The target is uracil phosphoribosyltransferase from Thermofilaceae, with the sequence: MKVIEKPAAKVVLTRLRDKTTPRSEFRRLMYKAGIIAAYEISSEVQLHKYRVRTPLDVEAEGYTYCCGVSIIAVLRAALPMAWGMLEIFEDASVGFVAARREEVGNAEERGFNLNVHVNYMSIPINSGVVILVDPMLATGSTLSSILRRIGGSLEAERLIVSTLIATKEGVRRVFAERTDATIYAFSVDPGLNSRAFIVPGLGDAGDRAFG

The starting design is a minibinder of 94 residues, with the sequence: GAREELLAILKELLSKLQNSPASEFEAILYEFLPKLKEVLKKFPPGSKIVIFSNQMMKFMSQIAEKFKNGENKDAEEAVEILKRVIDMFIKLLS

Predicted complex (target, then binder):
Amino acid sequence: MKVIEKPAAKVVLTRLRDKTTPRSEFRRLMYKAGIIAAYEISSEVQLHKYRVRTPLDVEAEGYTYCCGVSIIAVLRAALPMAWGMLEIFEDASVGFVAARREEVGNAEERGFNLNVHVNYMSIPINSGVVILVDPMLATGSTLSSILRRIGGSLEAERLIVSTLIATKEGVRRVFAERTDATIYAFSVDPGLNSRAFIVPGLGDAGDRAFG
Amino acid sequence: GAREELLAILKELLSKLQNSPASEFEAILYEFLPKLKEVLKKFPPGSKIVIFSNQMMKFMSQIAEKFKNGENKDAEEAVEILKRVIDMFIKLLS
């Protein structure tokens, strides 16, 4: 697991946490978070070397990404982050996952093991690097269900999970499904409340971005 | 411009899905897929708008296939999710 501790990430996360941040600014900050995350994740992507000719008509060593990158957004909250990641991975494919987590009166009584129904999922089978984007890795129920449904059909060279805020519970549940995943987060927060919200967190990221 | 045209098509699509009986959903999806395809030609290939719109259109096509195969309850549930995707996309473009 990797925590992004760069100053820009801390500043962006602070504004996302702030309850006074307006909805349109929240989306722009999520977009910026996507850029920051993608920059950090680029260290996981192998490069192809090639030659380019400069305006001085001299060749220089250049680089491009060696393999496909696929960005899979867990709707709703991941959309602005995924949009931002395309600034770094300009040729990436984009997929969506639409899933509904069951609502229970007390998630803590369930050990935060919640049922998830996946309504739609599009994940490229032959991608080199797959980035699964879910800004809030709370219980890990959503991501673990997605990973279980993928099973062995995902032939990615690298599996990356990109989140804003994670909990130890969410991280543990993801690793229980895919020990080979690399998880990026801006923060690891200490707890979940009885409704399975991350505390201190930033509230409901989907509602904050979209209402 | 092209962005405003796309927004208008997305808003009309969302309105029709919100205000029509489920029996019309398959026809609405087939009506709007070509409209989206045509407007997307006005954007640079590989742009974020085209990438996200193409993925939304793929979702629309999969829903239409569910209706064609008689999976009406699953398709209607997927339309509810599609409405939210369209709404989110409108807000991202605005």

The site spans helices, strands and loops of the target. Leu75, Leu79, Trp83, Leu86, Val94 and Phe96 form a hydrophobic surface, accompanied by the polar strand residues His117, Asn119, Tyr120 and Ser122 and by charged side chains that include Arg27, Arg28, Arg76 and Glu87. The binder lays its third and fourth helices across this surface. Every structure and binding effect described here is a computational prediction rather than a measurement. Each variant is made from the running best, which at first is the starting design.

Ile51 to Phe, in the binder's third helix, is predicted to be detrimental to binding relative to the running best. The isoleucine rests against target Leu86 and Val94, whereas the phenylalanine leaves both and only grazes target Glu90 and Ala92. The ring seems to fit this aliphatic patch less well than the smaller, branched side chain, and Ile51 stays.

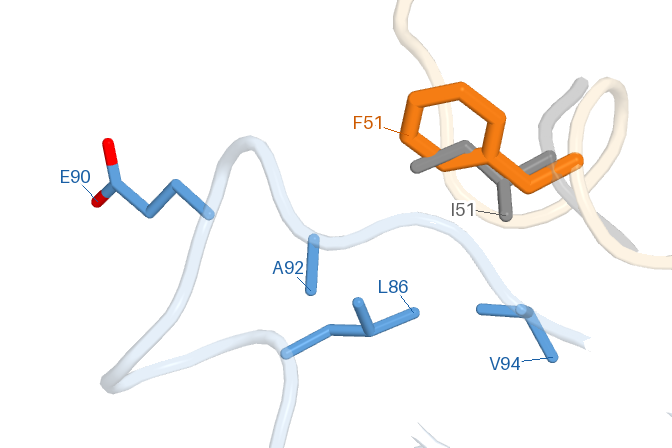
Ile51 to Phe, with the old side chain in gray, the new one in orange, and target Leu86, Glu90, Ala92 and Val94 in blue. Throughout, dashed lines are the polar contacts of just the one model drawn; the text counts only contacts that most of the models share.

Following Val85 to Phe, in the binder's fourth helix, computed affinity is maintained at about the level of the running best. Valine makes only glancing contact with target Leu75, while phenylalanine lies against target Leu75, Leu79 and Phe96. The added hydrophobic contact brings no clear advantage, and the mutation is not carried forward.

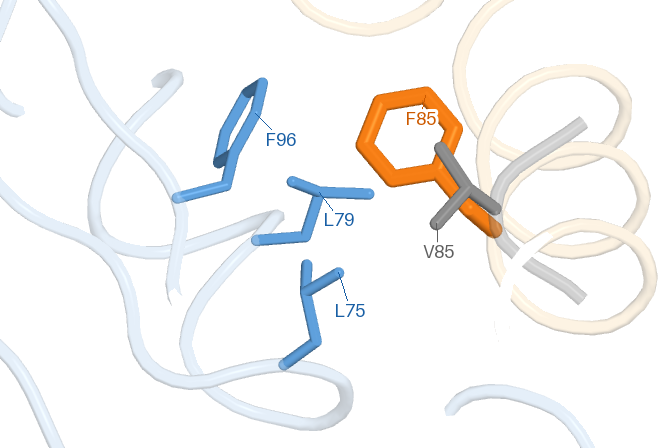
Val85 to Phe, beside target Leu75, Leu79 and Phe96.

Next to the running best, the variant combining Gln55 to Asn and Gln62 to Val, both in the third helix, is expected to bind about equally well. Gln55 lies on target Gly95 and Phe96 and hydrogen bonds to target Tyr120 and Ser122. The shorter asparagine bonds instead to the backbone of target Val94 and rests on that residue and Phe96. Val62 settles against target Tyr120, which Gln62 hardly reaches. The two mutations may offset each other or may each matter little, and neither is kept.

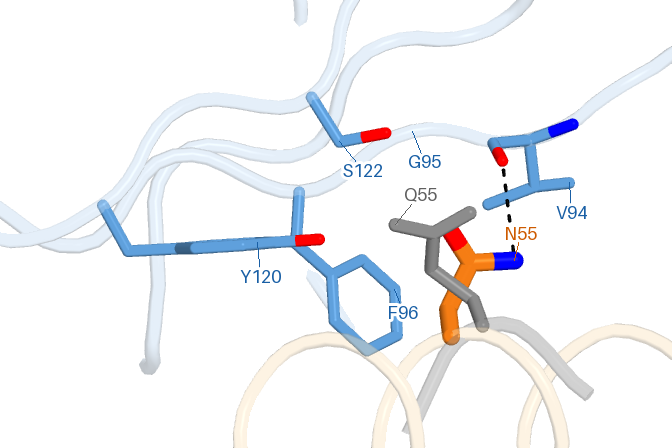
Gln55 to Asn, with target Val94, Gly95, Phe96, Tyr120 and Ser122.

Phe52 to Arg, in the third helix, is likely to be severely detrimental to binding relative to the running best. The phenylalanine sits among target Leu79, Ala82, Trp83, Leu86, Val94 and Phe96. With arginine there, the binder cannot be placed reliably on the target, so no new contacts can be described. A plausible cause is the cost of putting a charge with no partner into hydrophobic surroundings. The running best is unchanged.

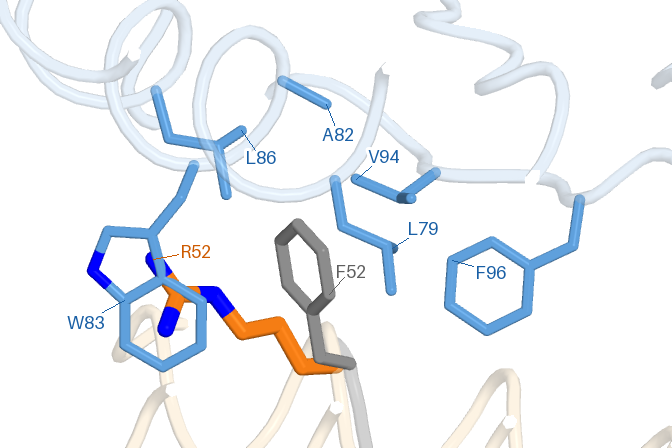
Phe52 to Arg, laid onto the earlier design's pose, with target Leu79, Ala82, Trp83, Leu86, Val94 and Phe96.

After Phe59 to Leu, further along the same helix, predicted affinity stays close to that of the running best. Both side chains lean on target Tyr120, whose hydrogen bond passes from binder Gln55 to binder Gln62. An aromatic ring appears unnecessary for this contact, but leucine offers no gain and Phe59 remains.

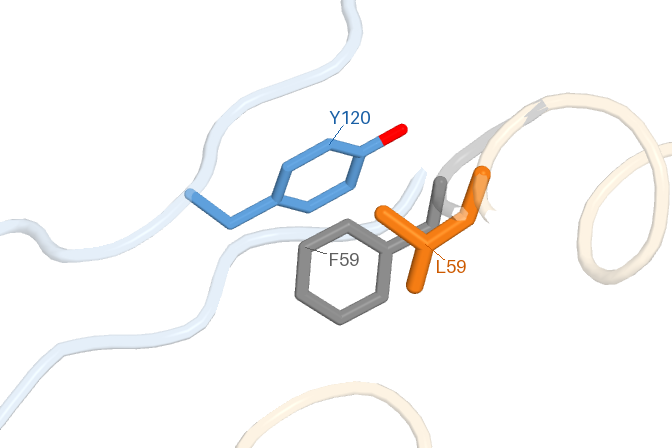
Phe59 to Leu, next to target Tyr120.

The Met56 to Leu variant, also altered in the third helix, is modelled to bind about as well as the running best. Methionine only brushes target Phe96, and leucine has no consistent contact with the target. There seems to be little at stake at this position, and Met56 is retained.

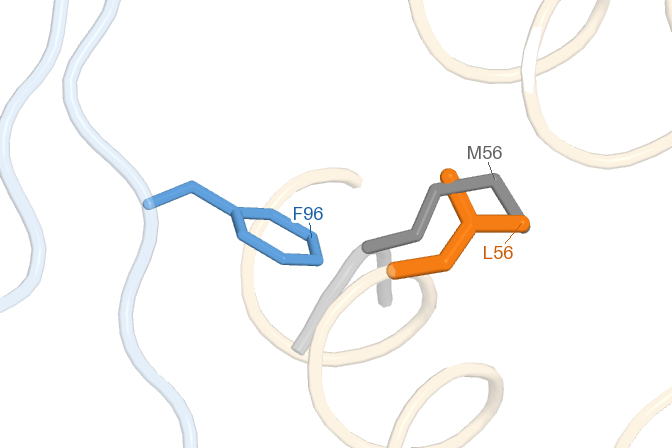
Met56 to Leu, shown with target Phe96.

Glu77 to Asp, in the fourth helix, is likely to be neutral for binding relative to the running best. Glutamate hydrogen bonds to target Asn119, while aspartate, shorter by a methylene group, makes no lasting contact. The bond is probably worth little, as is common where water can satisfy the same groups. Glu77 stays.

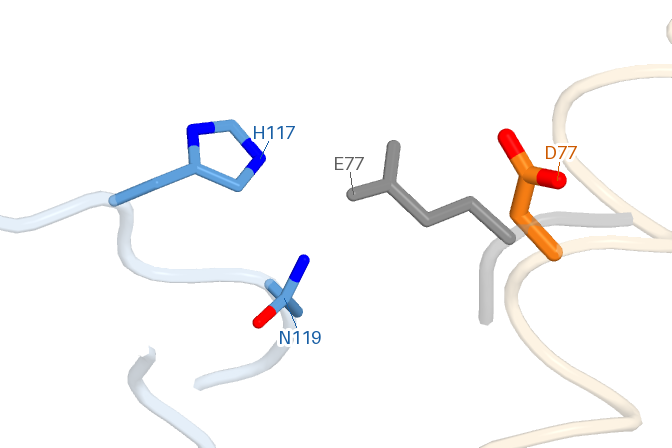
Glu77 to Asp, with target His117 and Asn119.

Following Arg84 to Asp, in the fourth helix, predicted affinity increases over that of the running best. The binder's arginine holds a positive charge close to target Arg76, whereas aspartate lies against Arg76 and forms a salt bridge with it. Turning a repulsion into an attraction is the likeliest source of the gain. Elsewhere, binder Gln55 gains a hydrogen bond to the backbone of target Val94, binder Val85 meets target Leu75, and binder Lys91 loses its bond to the backbone of target Phe210. This variant becomes the running best.

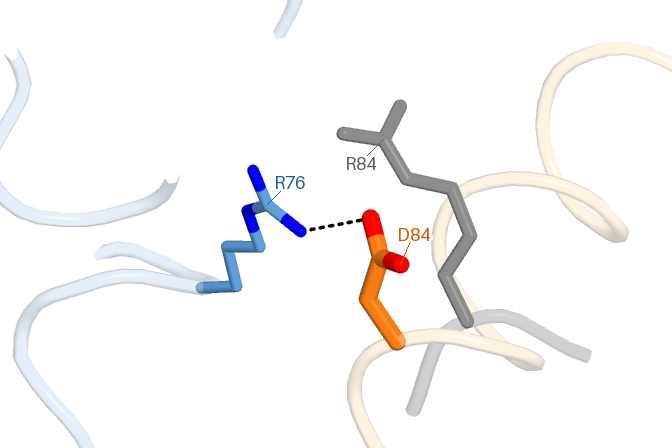
Arg84 to Asp, beside target Arg76.

Next to this running best, the Lys91 to Phe variant is predicted to bind far better. Near the end of the fourth helix, lysine now rests only on target Arg27, while phenylalanine spreads across target Ser24, Arg27 and Arg28. Arginine offers a ring both an aliphatic stem and a flat guanidinium face, so an uncharged aromatic residue plausibly suits this basic patch better than another cation. Target Arg27 also gains a salt bridge with binder Asp87 and contact with binder Met88, and binder Asp84 reaches target Phe210, although binder Ile81 leaves target Asn119. Phe91 is carried forward with Asp84.

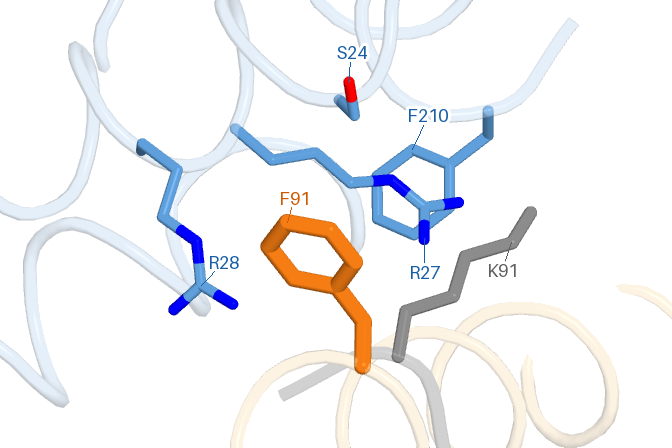
Lys91 to Phe, with target Ser24, Arg27, Arg28 and Phe210.

Asp84 to Ile is likely, relative to the running best, to be strongly detrimental to binding. Isoleucine touches target Arg76 and Phe210 just as aspartate does, but it cannot form the salt bridge with Arg76. Because the neighbours are the same, the comparison points to charge as the valuable property here. Asp84 is retained.

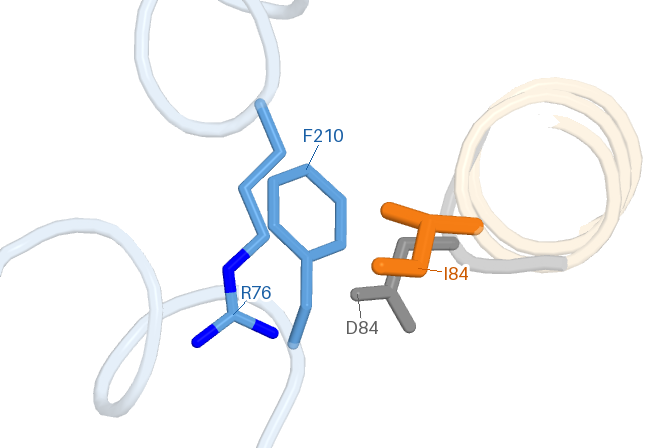
Asp84 to Ile, alongside target Arg76 and Phe210.

With Lys58 to Gln, in the third helix, computed affinity is roughly maintained against the running best. Lysine hydrogen bonds to target Ser122, and glutamine merely skims that residue and target Tyr120. This hydrogen bond to the target's strands also appears dispensable, but the mutation adds nothing and is set aside.

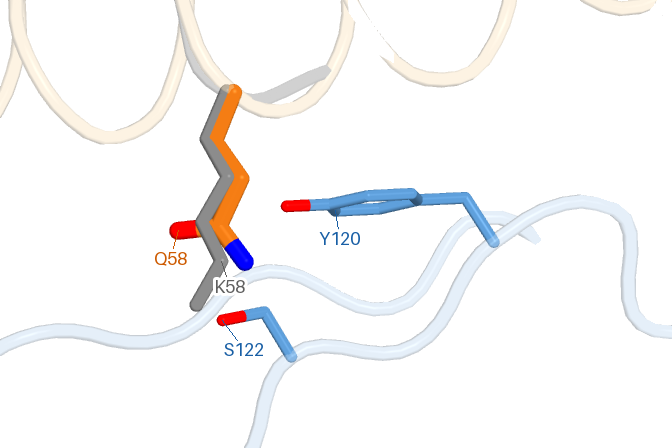
Lys58 to Gln, with target Tyr120 and Ser122.

The Asp84 to Trp variant is expected to bind worse than the running best. Tryptophan lies against target Leu75 and Arg76, giving up the salt bridge and the contact with target Phe210, and the binder shifts on the site. In the third helix, Lys48 moves from target Trp83 and Leu86 onto Glu87, Ile51 trades target Val94 for Glu90, and Phe52 reaches target Tyr31. The lost charge pair is again a probable cause, though the contacts do not show why tryptophan costs less than isoleucine. The aspartate stays.

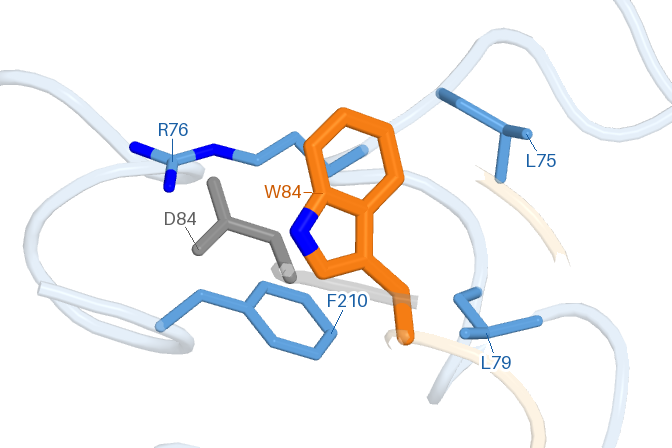
Asp84 to Trp, with target Leu75, Arg76, Leu79 and Phe210.

Ile81 to Arg, in the fourth helix, is predicted to be detrimental to binding relative to the running best. Both side chains contact target Leu75 and Ala98, but arginine also brings a positive charge near target Arg76, recalling the original arginine at binder position 84. Binder Phe52 loses contact with target Leu79, and gains elsewhere, including binder Val85 against target Phe96, do not make up the difference. Charge repulsion is a reasonable explanation, and Ile81 is kept.

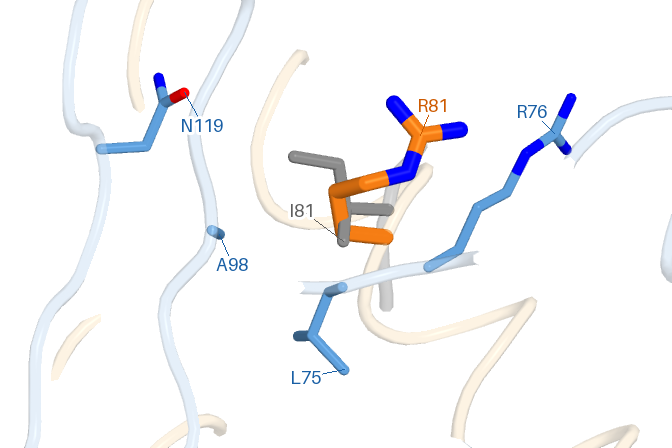
Ile81 to Arg, with target Leu75, Arg76, Ala98 and Asn119.

Following Lys48 to Met in the third helix together with Asp74 to Glu in the fourth, modelled affinity holds near that of the running best. Methionine keeps the contacts with target Trp83 and Leu86 and touches target Glu87 without the lysine's salt bridge, while binder Ile51 gains contact with target Leu86. Glu74 preserves the hydrogen bond to target His117, and the bond to target Asn119 becomes a backbone one. Much the same surface is engaged, and neither mutation is adopted.

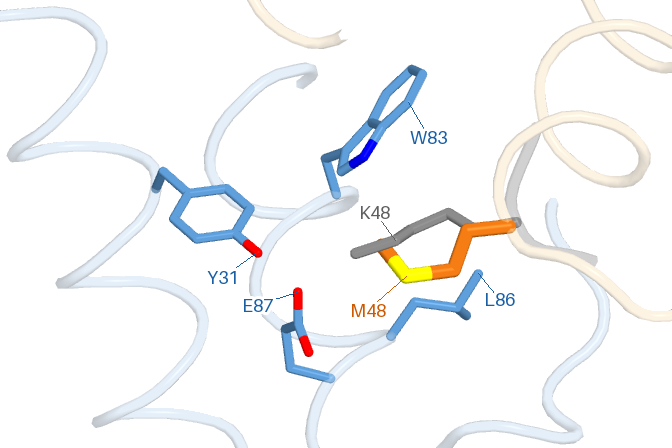
Lys48 to Met, with target Tyr31, Trp83, Leu86 and Glu87.

Next to the running best, the Lys48 to Ile variant is predicted to bind about equally well. Isoleucine rests on target Trp83 and Leu86 but has no salt bridge to target Glu87, and binder Ile51 again meets target Leu86. Both replacements for Lys48 suggest that its charge pair is either minor or repaid by nonpolar contact. The lysine remains.

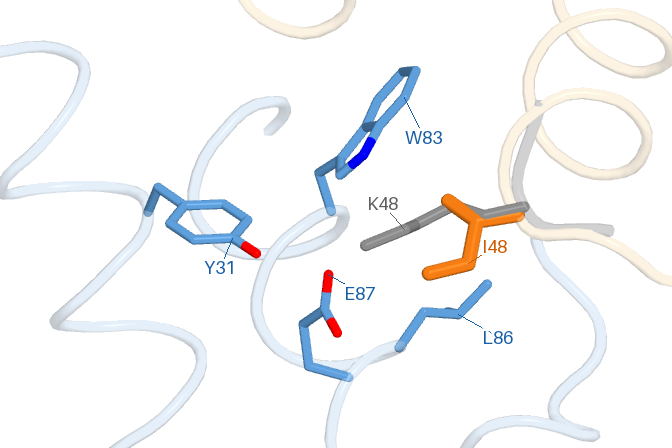
Lys48 to Ile, beside target Tyr31, Trp83, Leu86 and Glu87.

Gln55 to Ala is likely, relative to the running best, to be beneficial for binding. Glutamine here lies on target Val94 and Phe96 and hydrogen bonds to target Ser122 and the Val94 backbone. Alanine keeps the nonpolar contacts and gives up the bonds, while the link from binder Asp74 to target Asn119 becomes a backbone hydrogen bond. Alanine favors a helix and has no amide to strip of water, which may explain a gain that the earlier variant containing Asn55 does not show. Ala55 joins the running best.

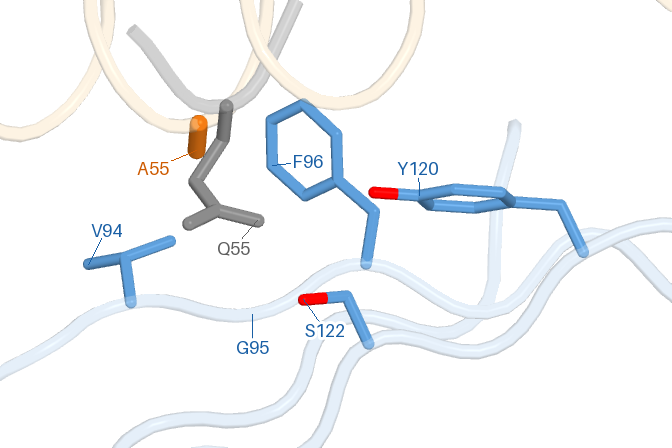
Gln55 to Ala, with target Val94, Gly95, Phe96, Tyr120 and Ser122.

Following Phe52 to Arg in the third helix together with Phe89 to Glu in the fourth, predicted affinity increases over that of the running best. Of the broad hydrophobic surface that Phe52 covers, Arg52 contacts only target Trp83, and Glu89 scarcely reaches that tryptophan, on which Phe89 rests. Binder Phe59 and Val85 gain contact with target Phe96, while some other contacts lapse, including that of binder Ile81 with target Ala98.

These contacts do not explain the improvement. Since Arg52 alone is so damaging in the starting design, one possibility is that Glu89 supplies a countercharge from the neighbouring helix. Glu89 is not tested alone, however, and the binder now carries other mutations, so the credit cannot be assigned to either residue. Both are carried forward.

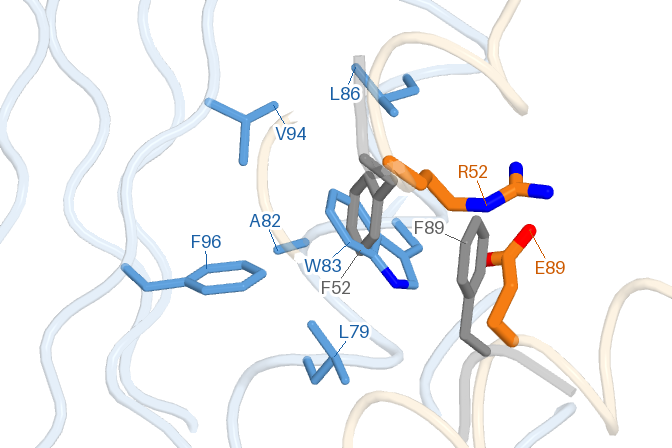
Phe52 to Arg and Phe89 to Glu, with target Leu79, Ala82, Trp83, Leu86, Val94 and Phe96.

The best design overall carries Phe52 to Arg, Gln55 to Ala, Arg84 to Asp, Phe89 to Glu and Lys91 to Phe. It is predicted to bind far better than the starting design, and its interface is modelled with confidence.

Its sequence is: GAREELLAILKELLSKLQNSPASEFEAILYEFLPKLKEVLKKFPPGSKIVIRSNAMMKFMSQIAEKFKNGENKDAEEAVEILKDVIDMEIFLLS

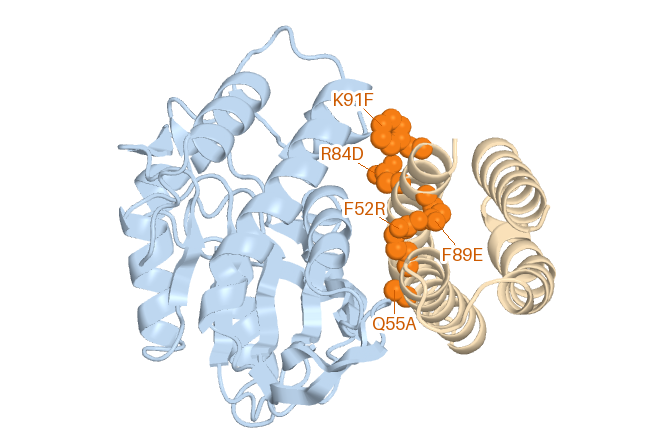
The whole final complex, with the target in pale blue, the binder in pale orange, and the side chains that differ from the start as orange spheres.

The predictions favor a binder whose fourth helix complements the target's arginines. Binder position 84 is best served by aspartate, paired with target Arg76, and position 91 by an aromatic ring against target Ser24, Arg27 and Arg28, with binder Asp87 forming a salt bridge nearby. Nonpolar side chains at binder positions 51, 59, 81, 85, 88 and 92 cover the hydrophobic surface, and a small alanine is preferred at 55, over target Val94 and Phe96. Binder positions 52 and 89 are best chosen together: arginine with glutamate is favored over the two phenylalanines, although arginine introduced alone is strongly disfavored.

The predictions also argue against positive charge at binder position 81 or 84, a hydrophobic replacement for Asp84, and a bulky ring in place of Ile51. Binder positions 48, 56, 58, 59, 62, 74, 77 and 85 tolerate the mutations tried without clear gain, so an extra contact or hydrogen bond there is not in itself a reason to expect tighter binding.